The target is deoxyribodipyrimidine photo-lyase from Leptospiraceae, with the sequence: MNSFLDELITWRDVGFLMFWKKPSFRKDLSILPDWIQKNLDFHKNDVRPYIYSKEQLESSSTHDVIWNAAQKELVLSGCMQNYLRMLWGKKVIEWSPDYQTAFEILEEFNNKYAYDGRDPNSYNGILWCFGLFDRPWFPERNVFGNIRTMSSDSTKKKFKLQAYLDYVQSLEERRR

The starting design is a minibinder of 70 residues: SELELFKKKLTRENVKKMAKRIKKELGMSDEQYEGFIKFVDDEFDSGLYDNPDKFEQFIQQFIIFISLFL

The site is largely helical. Target Phe4, Leu8, Trp11, Val14 and Met18 form a hydrophobic stretch, target Asn124 and Trp128 supply further helical surface, and target loops present Phe25, Ile31, Leu132, Phe133 and Arg135. The binder meets the site with all four of its helices, most extensively with helix 4. All structures and binding effects described here are computed, and none has been measured. Each step edits the parent sequence, meaning the best design up to that point, and is compared with it.

## Step 1: position 6

The edit p.Phe6Gln, in helix 1, leaves predicted affinity about the same and is not adopted. Binder Phe6 rests against target Trp11 and Val14, but the glutamine variant cannot be placed reliably, so the contacts do not explain why losing the ring appears to cost so little.

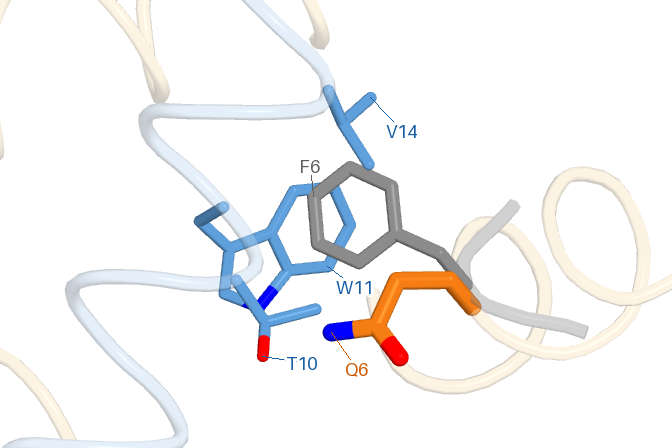
The p.Phe6Gln edit, with the old side chain in gray, the new one in orange, and target Thr10, Trp11 and Val14 in blue. These views use one predicted model apiece and draw its polar contacts as dashes; a bond that most other predictions lack is treated as absent in the text.

## Step 2: position 61

In helix 4, p.Gln61Tyr is expected to enhance affinity and enters the parent sequence. Like the glutamine, the tyrosine hydrogen-bonds to the backbone of target Ile31, but it exchanges contact with target Phe133 for packing against Ile31, Pro33 and Leu132. The benefit probably comes from covering these nonpolar loop residues with a ring while retaining a polar anchor.

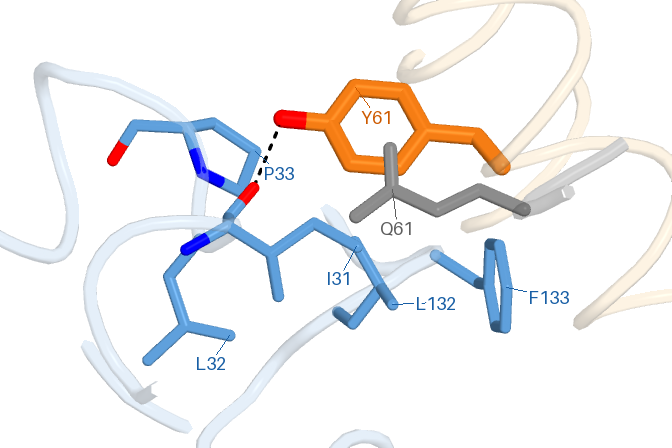
The p.Gln61Tyr edit beside target Ile31, Pro33, Leu132 and Phe133.

## Step 3: position 39

With p.Phe39Tyr, in helix 3, the design is predicted to bind worse, so phenylalanine stays. The original ring touches target Leu132 and Phe133, whereas tyrosine keeps only Phe133. The added hydroxyl may be hard to accommodate against this nonpolar patch.

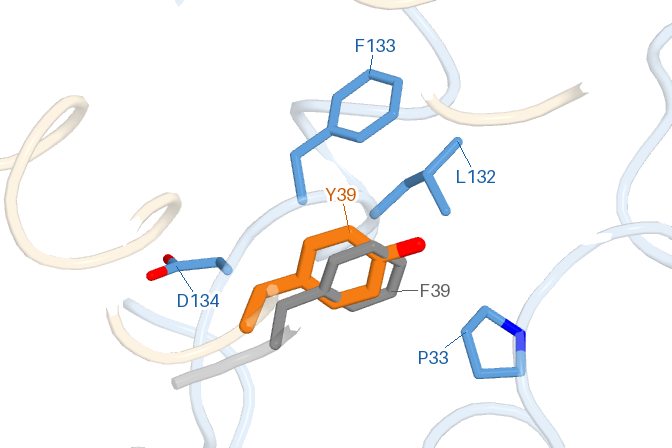
The p.Phe39Tyr edit with target Pro33, Leu132, Phe133 and Asp134.

## Step 4: position 68

The calculation neither favors nor disfavors p.Leu68Ile, in helix 4, and the parent sequence stands. Both isomers lie against target Asn124, Trp128 and Phe133, suggesting that either shape serves. A backbone hydrogen bond between binder Ser67 and target Asn121 disappears without evident penalty.

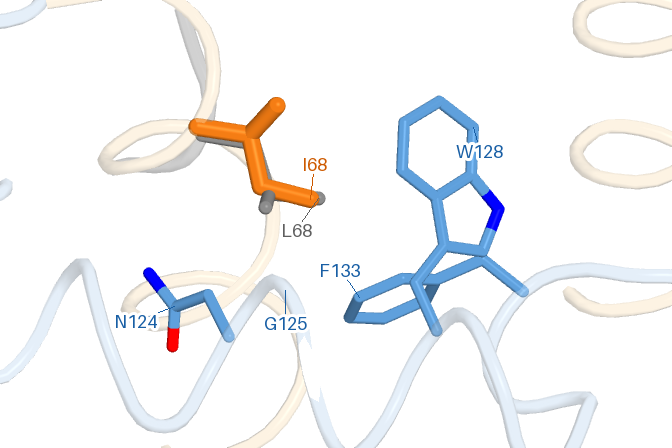
The p.Leu68Ile edit near target Asn124, Trp128 and Phe133.

## Step 5: position 22

Predicted affinity is lower after p.Ile22Gly, in helix 2, and the edit is discarded. Isoleucine covers target Phe4 and Leu8, while glycine only grazes Phe4, and binder Leu26 also loses target Leu5. The likely cost is the removal of a well-fitted hydrophobic side chain, perhaps compounded by glycine's low helix propensity.

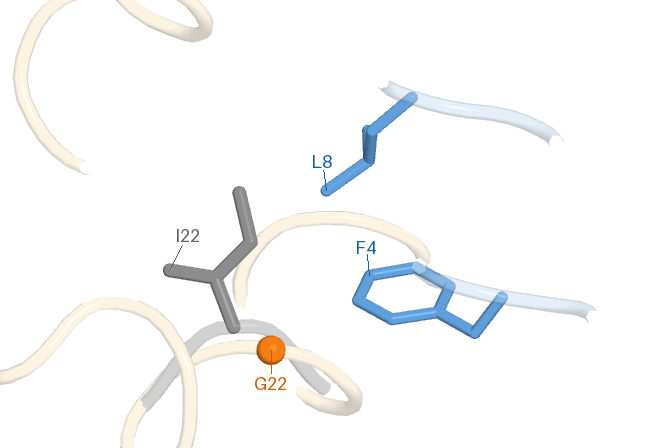
The p.Ile22Gly edit opposite target Phe4 and Leu8.

## Step 6: positions 10 and 22

The pair p.Leu10Met/p.Ile22Leu is inferior by the score, and neither edit is kept. Binder position 10, in a loop, still contacts target Trp11, and position 22 still contacts target Phe4 and Leu8. These unchanged partners do not account for the decline, which cannot be assigned to either edit alone.

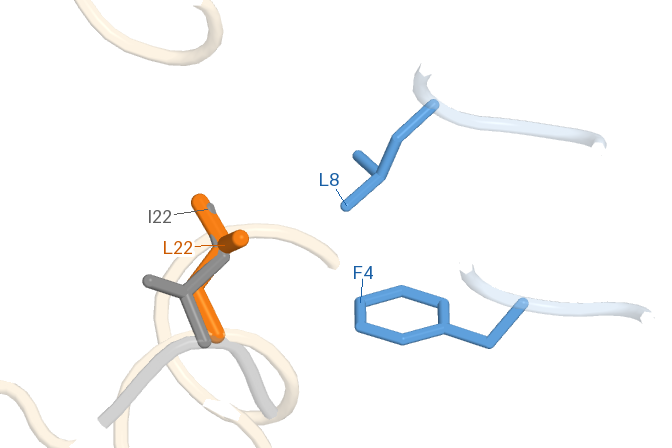
The p.Ile22Leu edit with target Phe4 and Leu8.

## Step 7: positions 39 and 57

The calculation strongly disfavors p.Phe39Trp/p.Gln57Leu, and the pair is dropped. In the parent sequence, Phe39 sits against target Leu132 and Phe133, while Gln57, in helix 4, just brushes target Ile31. The variant yields no dependable structure. An indole may be too large for position 39, but this is conjecture, and the leucine could also contribute.

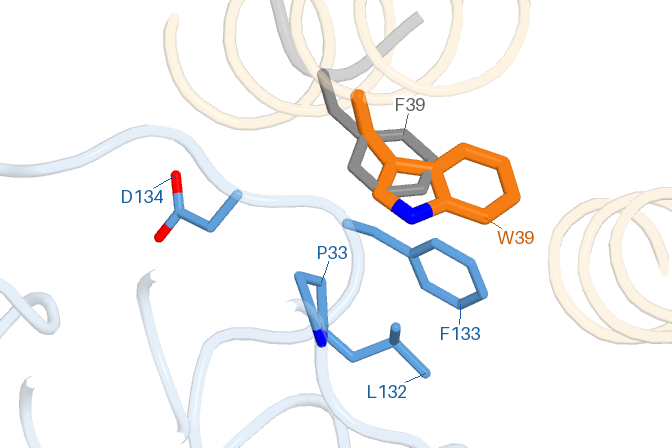
The p.Phe39Trp edit alongside target Pro33, Leu132, Phe133 and Asp134.

## Step 8: position 66

Little change in affinity is expected from p.Ile66Leu, in helix 4, which is not carried forward. Leucine reproduces the packing of isoleucine against target Leu8, Trp11 and Arg12, and that may suffice, even though binder Met18 and Phe62 lose touch with target Trp11.

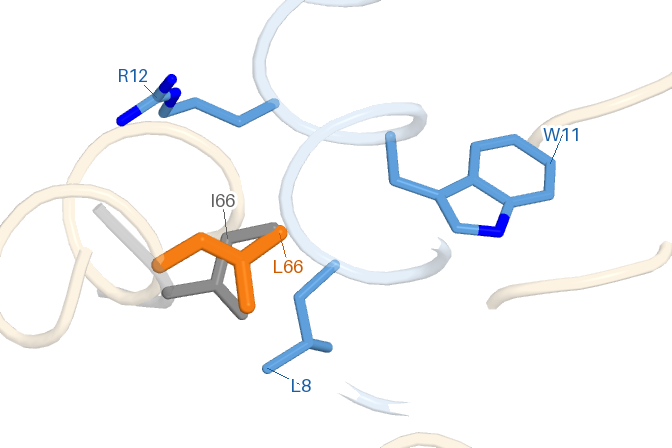
The p.Ile66Leu edit among target Leu8, Trp11 and Arg12.

## Step 9: position 39

The edit p.Phe39His is expected to reduce affinity and is set aside. Histidine contacts target Pro33 in place of Leu132 and Phe133, and hydrogen bonds are lost between binder Tyr61 and target Ile31 and between binder Glu31 and target Arg148. A smaller, more polar ring seems unable to seat helix 3 as phenylalanine does.

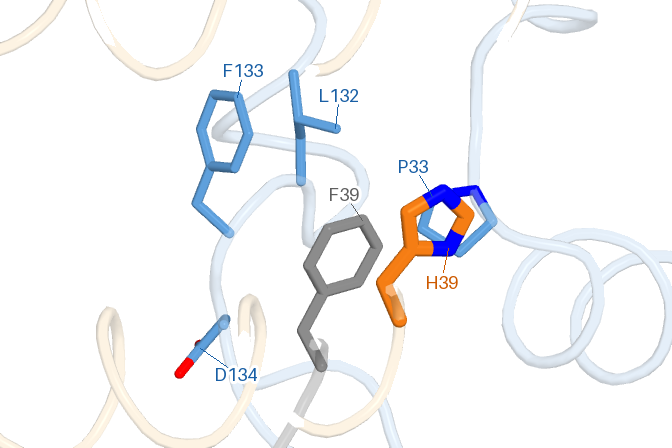
The p.Phe39His edit near target Pro33, Leu132, Phe133 and Asp134.

## Step 10: position 21

A charge reversal in helix 2, p.Arg21Glu, is about level with the parent sequence by the score and is not retained. Glutamate leans on target Phe4 as arginine does, so this contact probably depends little on charge. Elsewhere, binder Lys9 gains a salt bridge to target Glu7, while binder Glu31 loses its hydrogen bond to target Arg148.

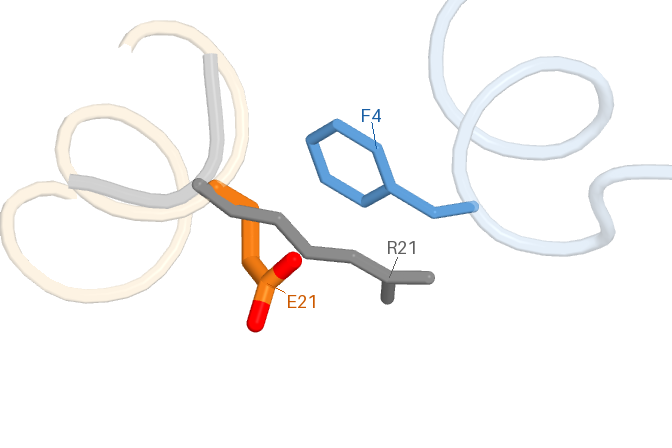
The p.Arg21Glu edit beside target Phe4.

## Step 11: position 21

With p.Arg21Asn, predicted affinity is essentially unchanged, and arginine remains. The shorter, neutral asparagine also reaches target Phe4, which suggests that this position tolerates differences in length as well as charge.

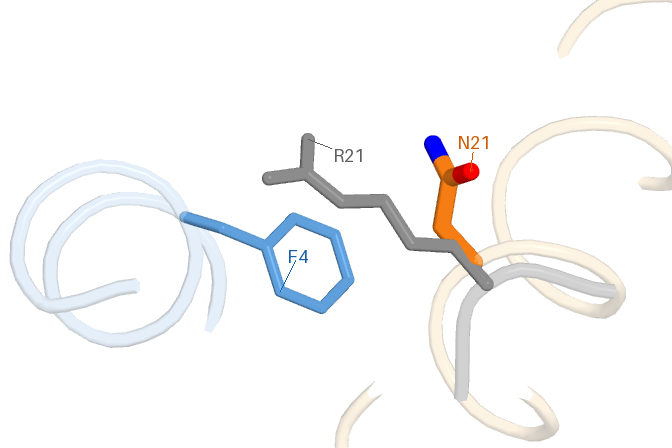
The p.Arg21Asn edit next to target Phe4.

## Step 12: position 67

The helix 4 variant p.Ser67Ala is predicted to bind about as well as the parent sequence and does not replace it. Alanine preserves both the contact with target Arg12 and the backbone hydrogen bond with target Asn121. The serine hydroxyl therefore appears dispensable.

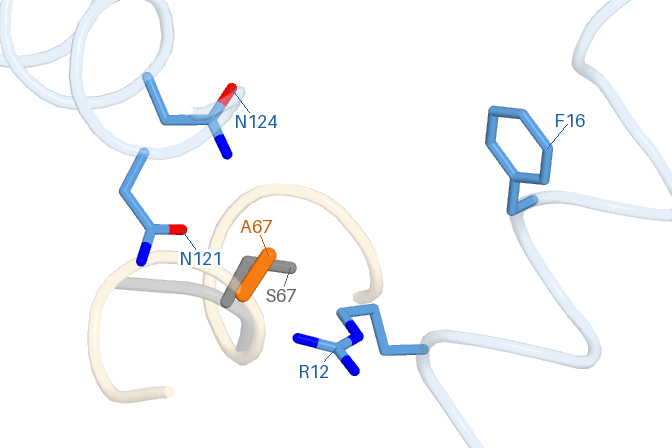
The p.Ser67Ala edit with target Arg12, Phe16, Asn121 and Asn124.

## Step 13: position 64

After p.Ile64Phe, in helix 4, predicted affinity is far higher, and the variant becomes the parent sequence. Phenylalanine keeps the isoleucine's contacts with target Asn124 and Phe133, including the backbone hydrogen bond with Asn124, and extends to target Phe25, Lys27 and Ile31. Binder Phe39 also gains contact with target Asp134, and binder Gln60 a hydrogen bond to target Ser24. A longer side chain without β-branching plausibly engages this part of the site more fully.

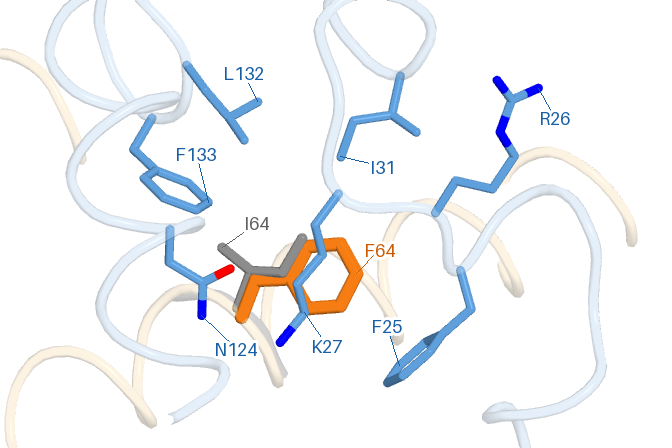
The p.Ile64Phe edit among target Phe25, Lys27, Ile31, Asn124 and Phe133.

## Step 14: positions 5 and 21

The combination p.Leu5Phe/p.Arg21Lys is superior by the score, and both edits are carried forward. Binder Leu5, in helix 1, has no persistent partner, whereas phenylalanine lies against target Trp11 and Val14. Lysine simply maintains the arginine's contact with target Phe4. Elsewhere, binder Glu2 gains target Leu17, and binder Glu56 and Ile59 gain target Met18. Broader coverage of the hydrophobic stretch is a reasonable explanation, although neither edit is tested alone.

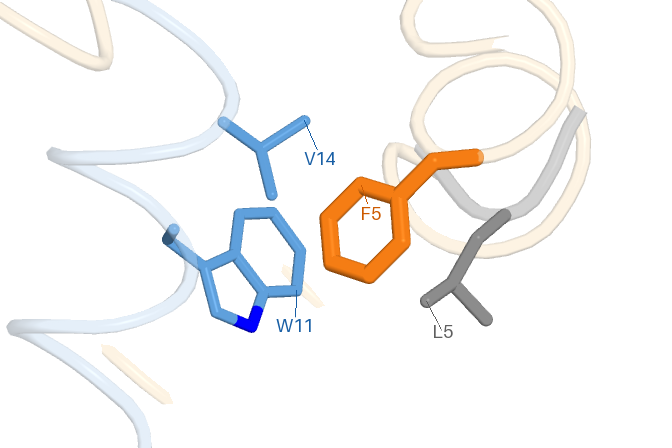
The p.Leu5Phe edit opposite target Trp11 and Val14.

## Step 15: position 39

The design bearing p.Phe39Met is predicted to bind far worse and is rejected. Phenylalanine now contacts target Leu132, Phe133 and Asp134, but methionine finds no lasting hold on the target. Binder Phe36 also loses both its packing and its main-chain hydrogen bond with target Phe133. A flexible chain apparently cannot replace the flat phenyl ring, despite being hydrophobic.

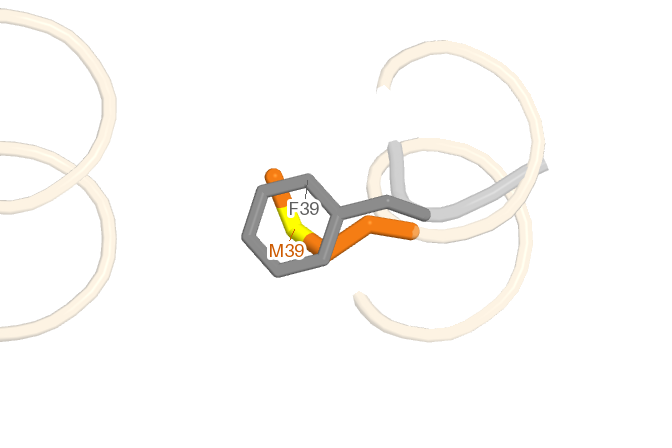
The p.Phe39Met edit, with the old binder superimposed on the new pose and no target residue near enough to draw.

## Step 16: positions 9 and 64

The calculation shows no clear preference between p.Lys9Arg/p.Phe64Gln and the parent sequence, which is retained. In helix 1, arginine rests on target Trp11 as lysine does. Glutamine at position 64 gives up target Phe25, Lys27, Ile31 and Phe133 but stays on Asn124 and adds a hydrogen bond to it. That bond may offset the lost packing, so an aromatic ring may not be essential here, although a contribution from the arginine cannot be excluded.

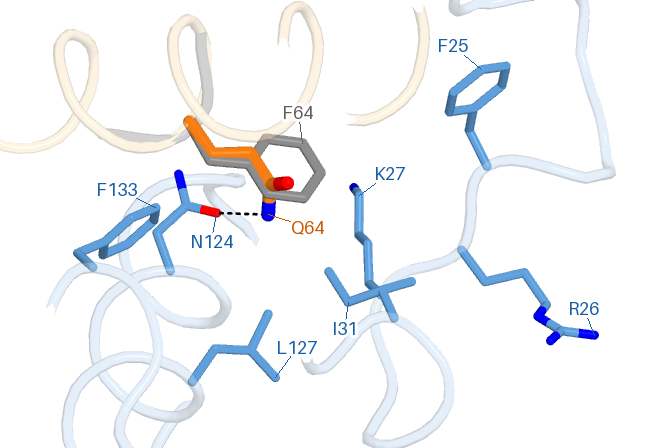
The p.Phe64Gln edit with target Phe25, Lys27, Ile31, Asn124 and Phe133.

## Step 17: position 32

In helix 3, p.Gln32Trp is expected to reduce affinity greatly and is not kept. Glutamine touches target Trp128, whereas tryptophan meets target Tyr83, Arg148 and Met150. Binder Glu31 loses its hydrogen bond with target Arg148, and binder Phe39 loses target Leu132. The bulky indole may obtain its new contacts by displacing the helix.

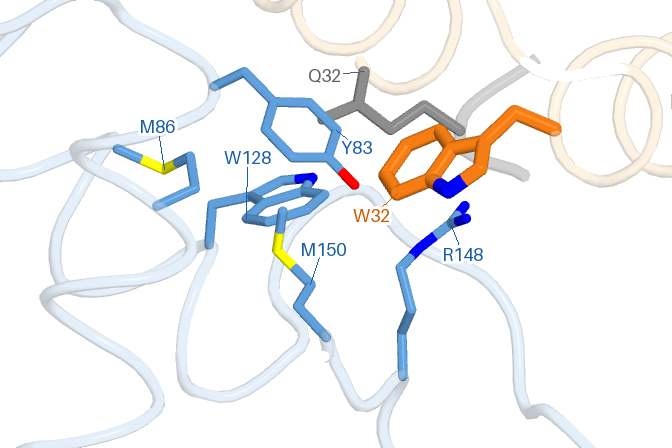
The p.Gln32Trp edit near target Tyr83, Trp128, Arg148 and Met150.

## Step 18: position 31

Predicted affinity stays about the same with p.Glu31Gly, in helix 3, and the parent sequence is unchanged. Glycine retains the backbone hydrogen bond with target Arg148, consistent with an interaction that does not need the glutamate side chain.

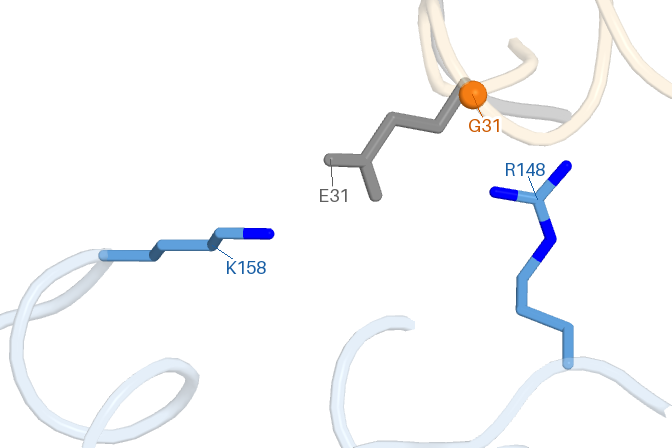
The p.Glu31Gly edit beside target Arg148 and Lys158.

## The resulting design and the preferences of the site

The best design overall carries p.Leu5Phe/p.Arg21Lys/p.Gln61Tyr/p.Ile64Phe. Its interface is modelled with confidence, and it is predicted to bind far better than the starting design. Its sequence is: SELEFFKKKLTRENVKKMAKKIKKELGMSDEQYEGFIKFVDDEFDSGLYDNPDKFEQFIQYFIFFISLFL

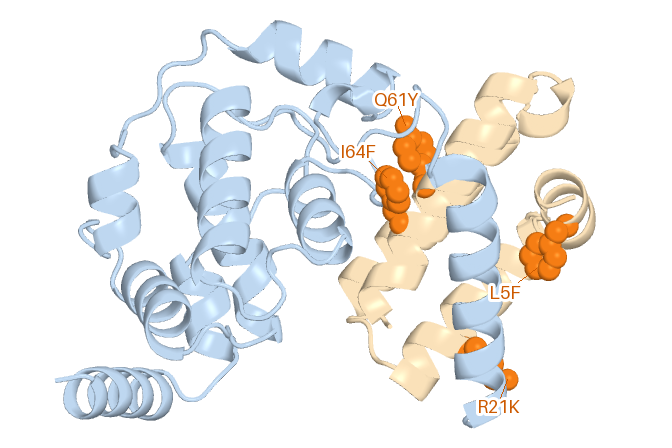
The whole final complex, with the target in pale blue, the binder in pale orange, and side chains that differ from the start as orange spheres.

The predictions favor a binder whose helix 4 reaches the target's loops. At binder position 61 they favor tyrosine, which combines nonpolar packing with a hydrogen bond to the backbone of target Ile31. At position 64 they strongly prefer phenylalanine to isoleucine, while glutamine, examined only alongside another edit, may be a polar alternative. Along the target's hydrophobic stretch, they favor keeping binder Ile22 against target Phe4 and Leu8. They also favor binder Phe5 against target Trp11 and Val14, at least when accompanied by binder Lys21.

In helix 3, the calculation favors keeping binder Phe39 over target Leu132 and Phe133. It is more permissive elsewhere in the binder, accepting leucine or isoleucine at positions 66 and 68, serine or alanine at 67, varied polar residues at 21, and glycine at 31. The changes it argues against are tyrosine, histidine or methionine at 39, glycine at 22, tryptophan at 32, and the pairs p.Leu10Met/p.Ile22Leu and p.Phe39Trp/p.Gln57Leu. On this target, added bulk appears to be favored where it extends the interface while leaving helix 3 seated on the target loop around Phe133.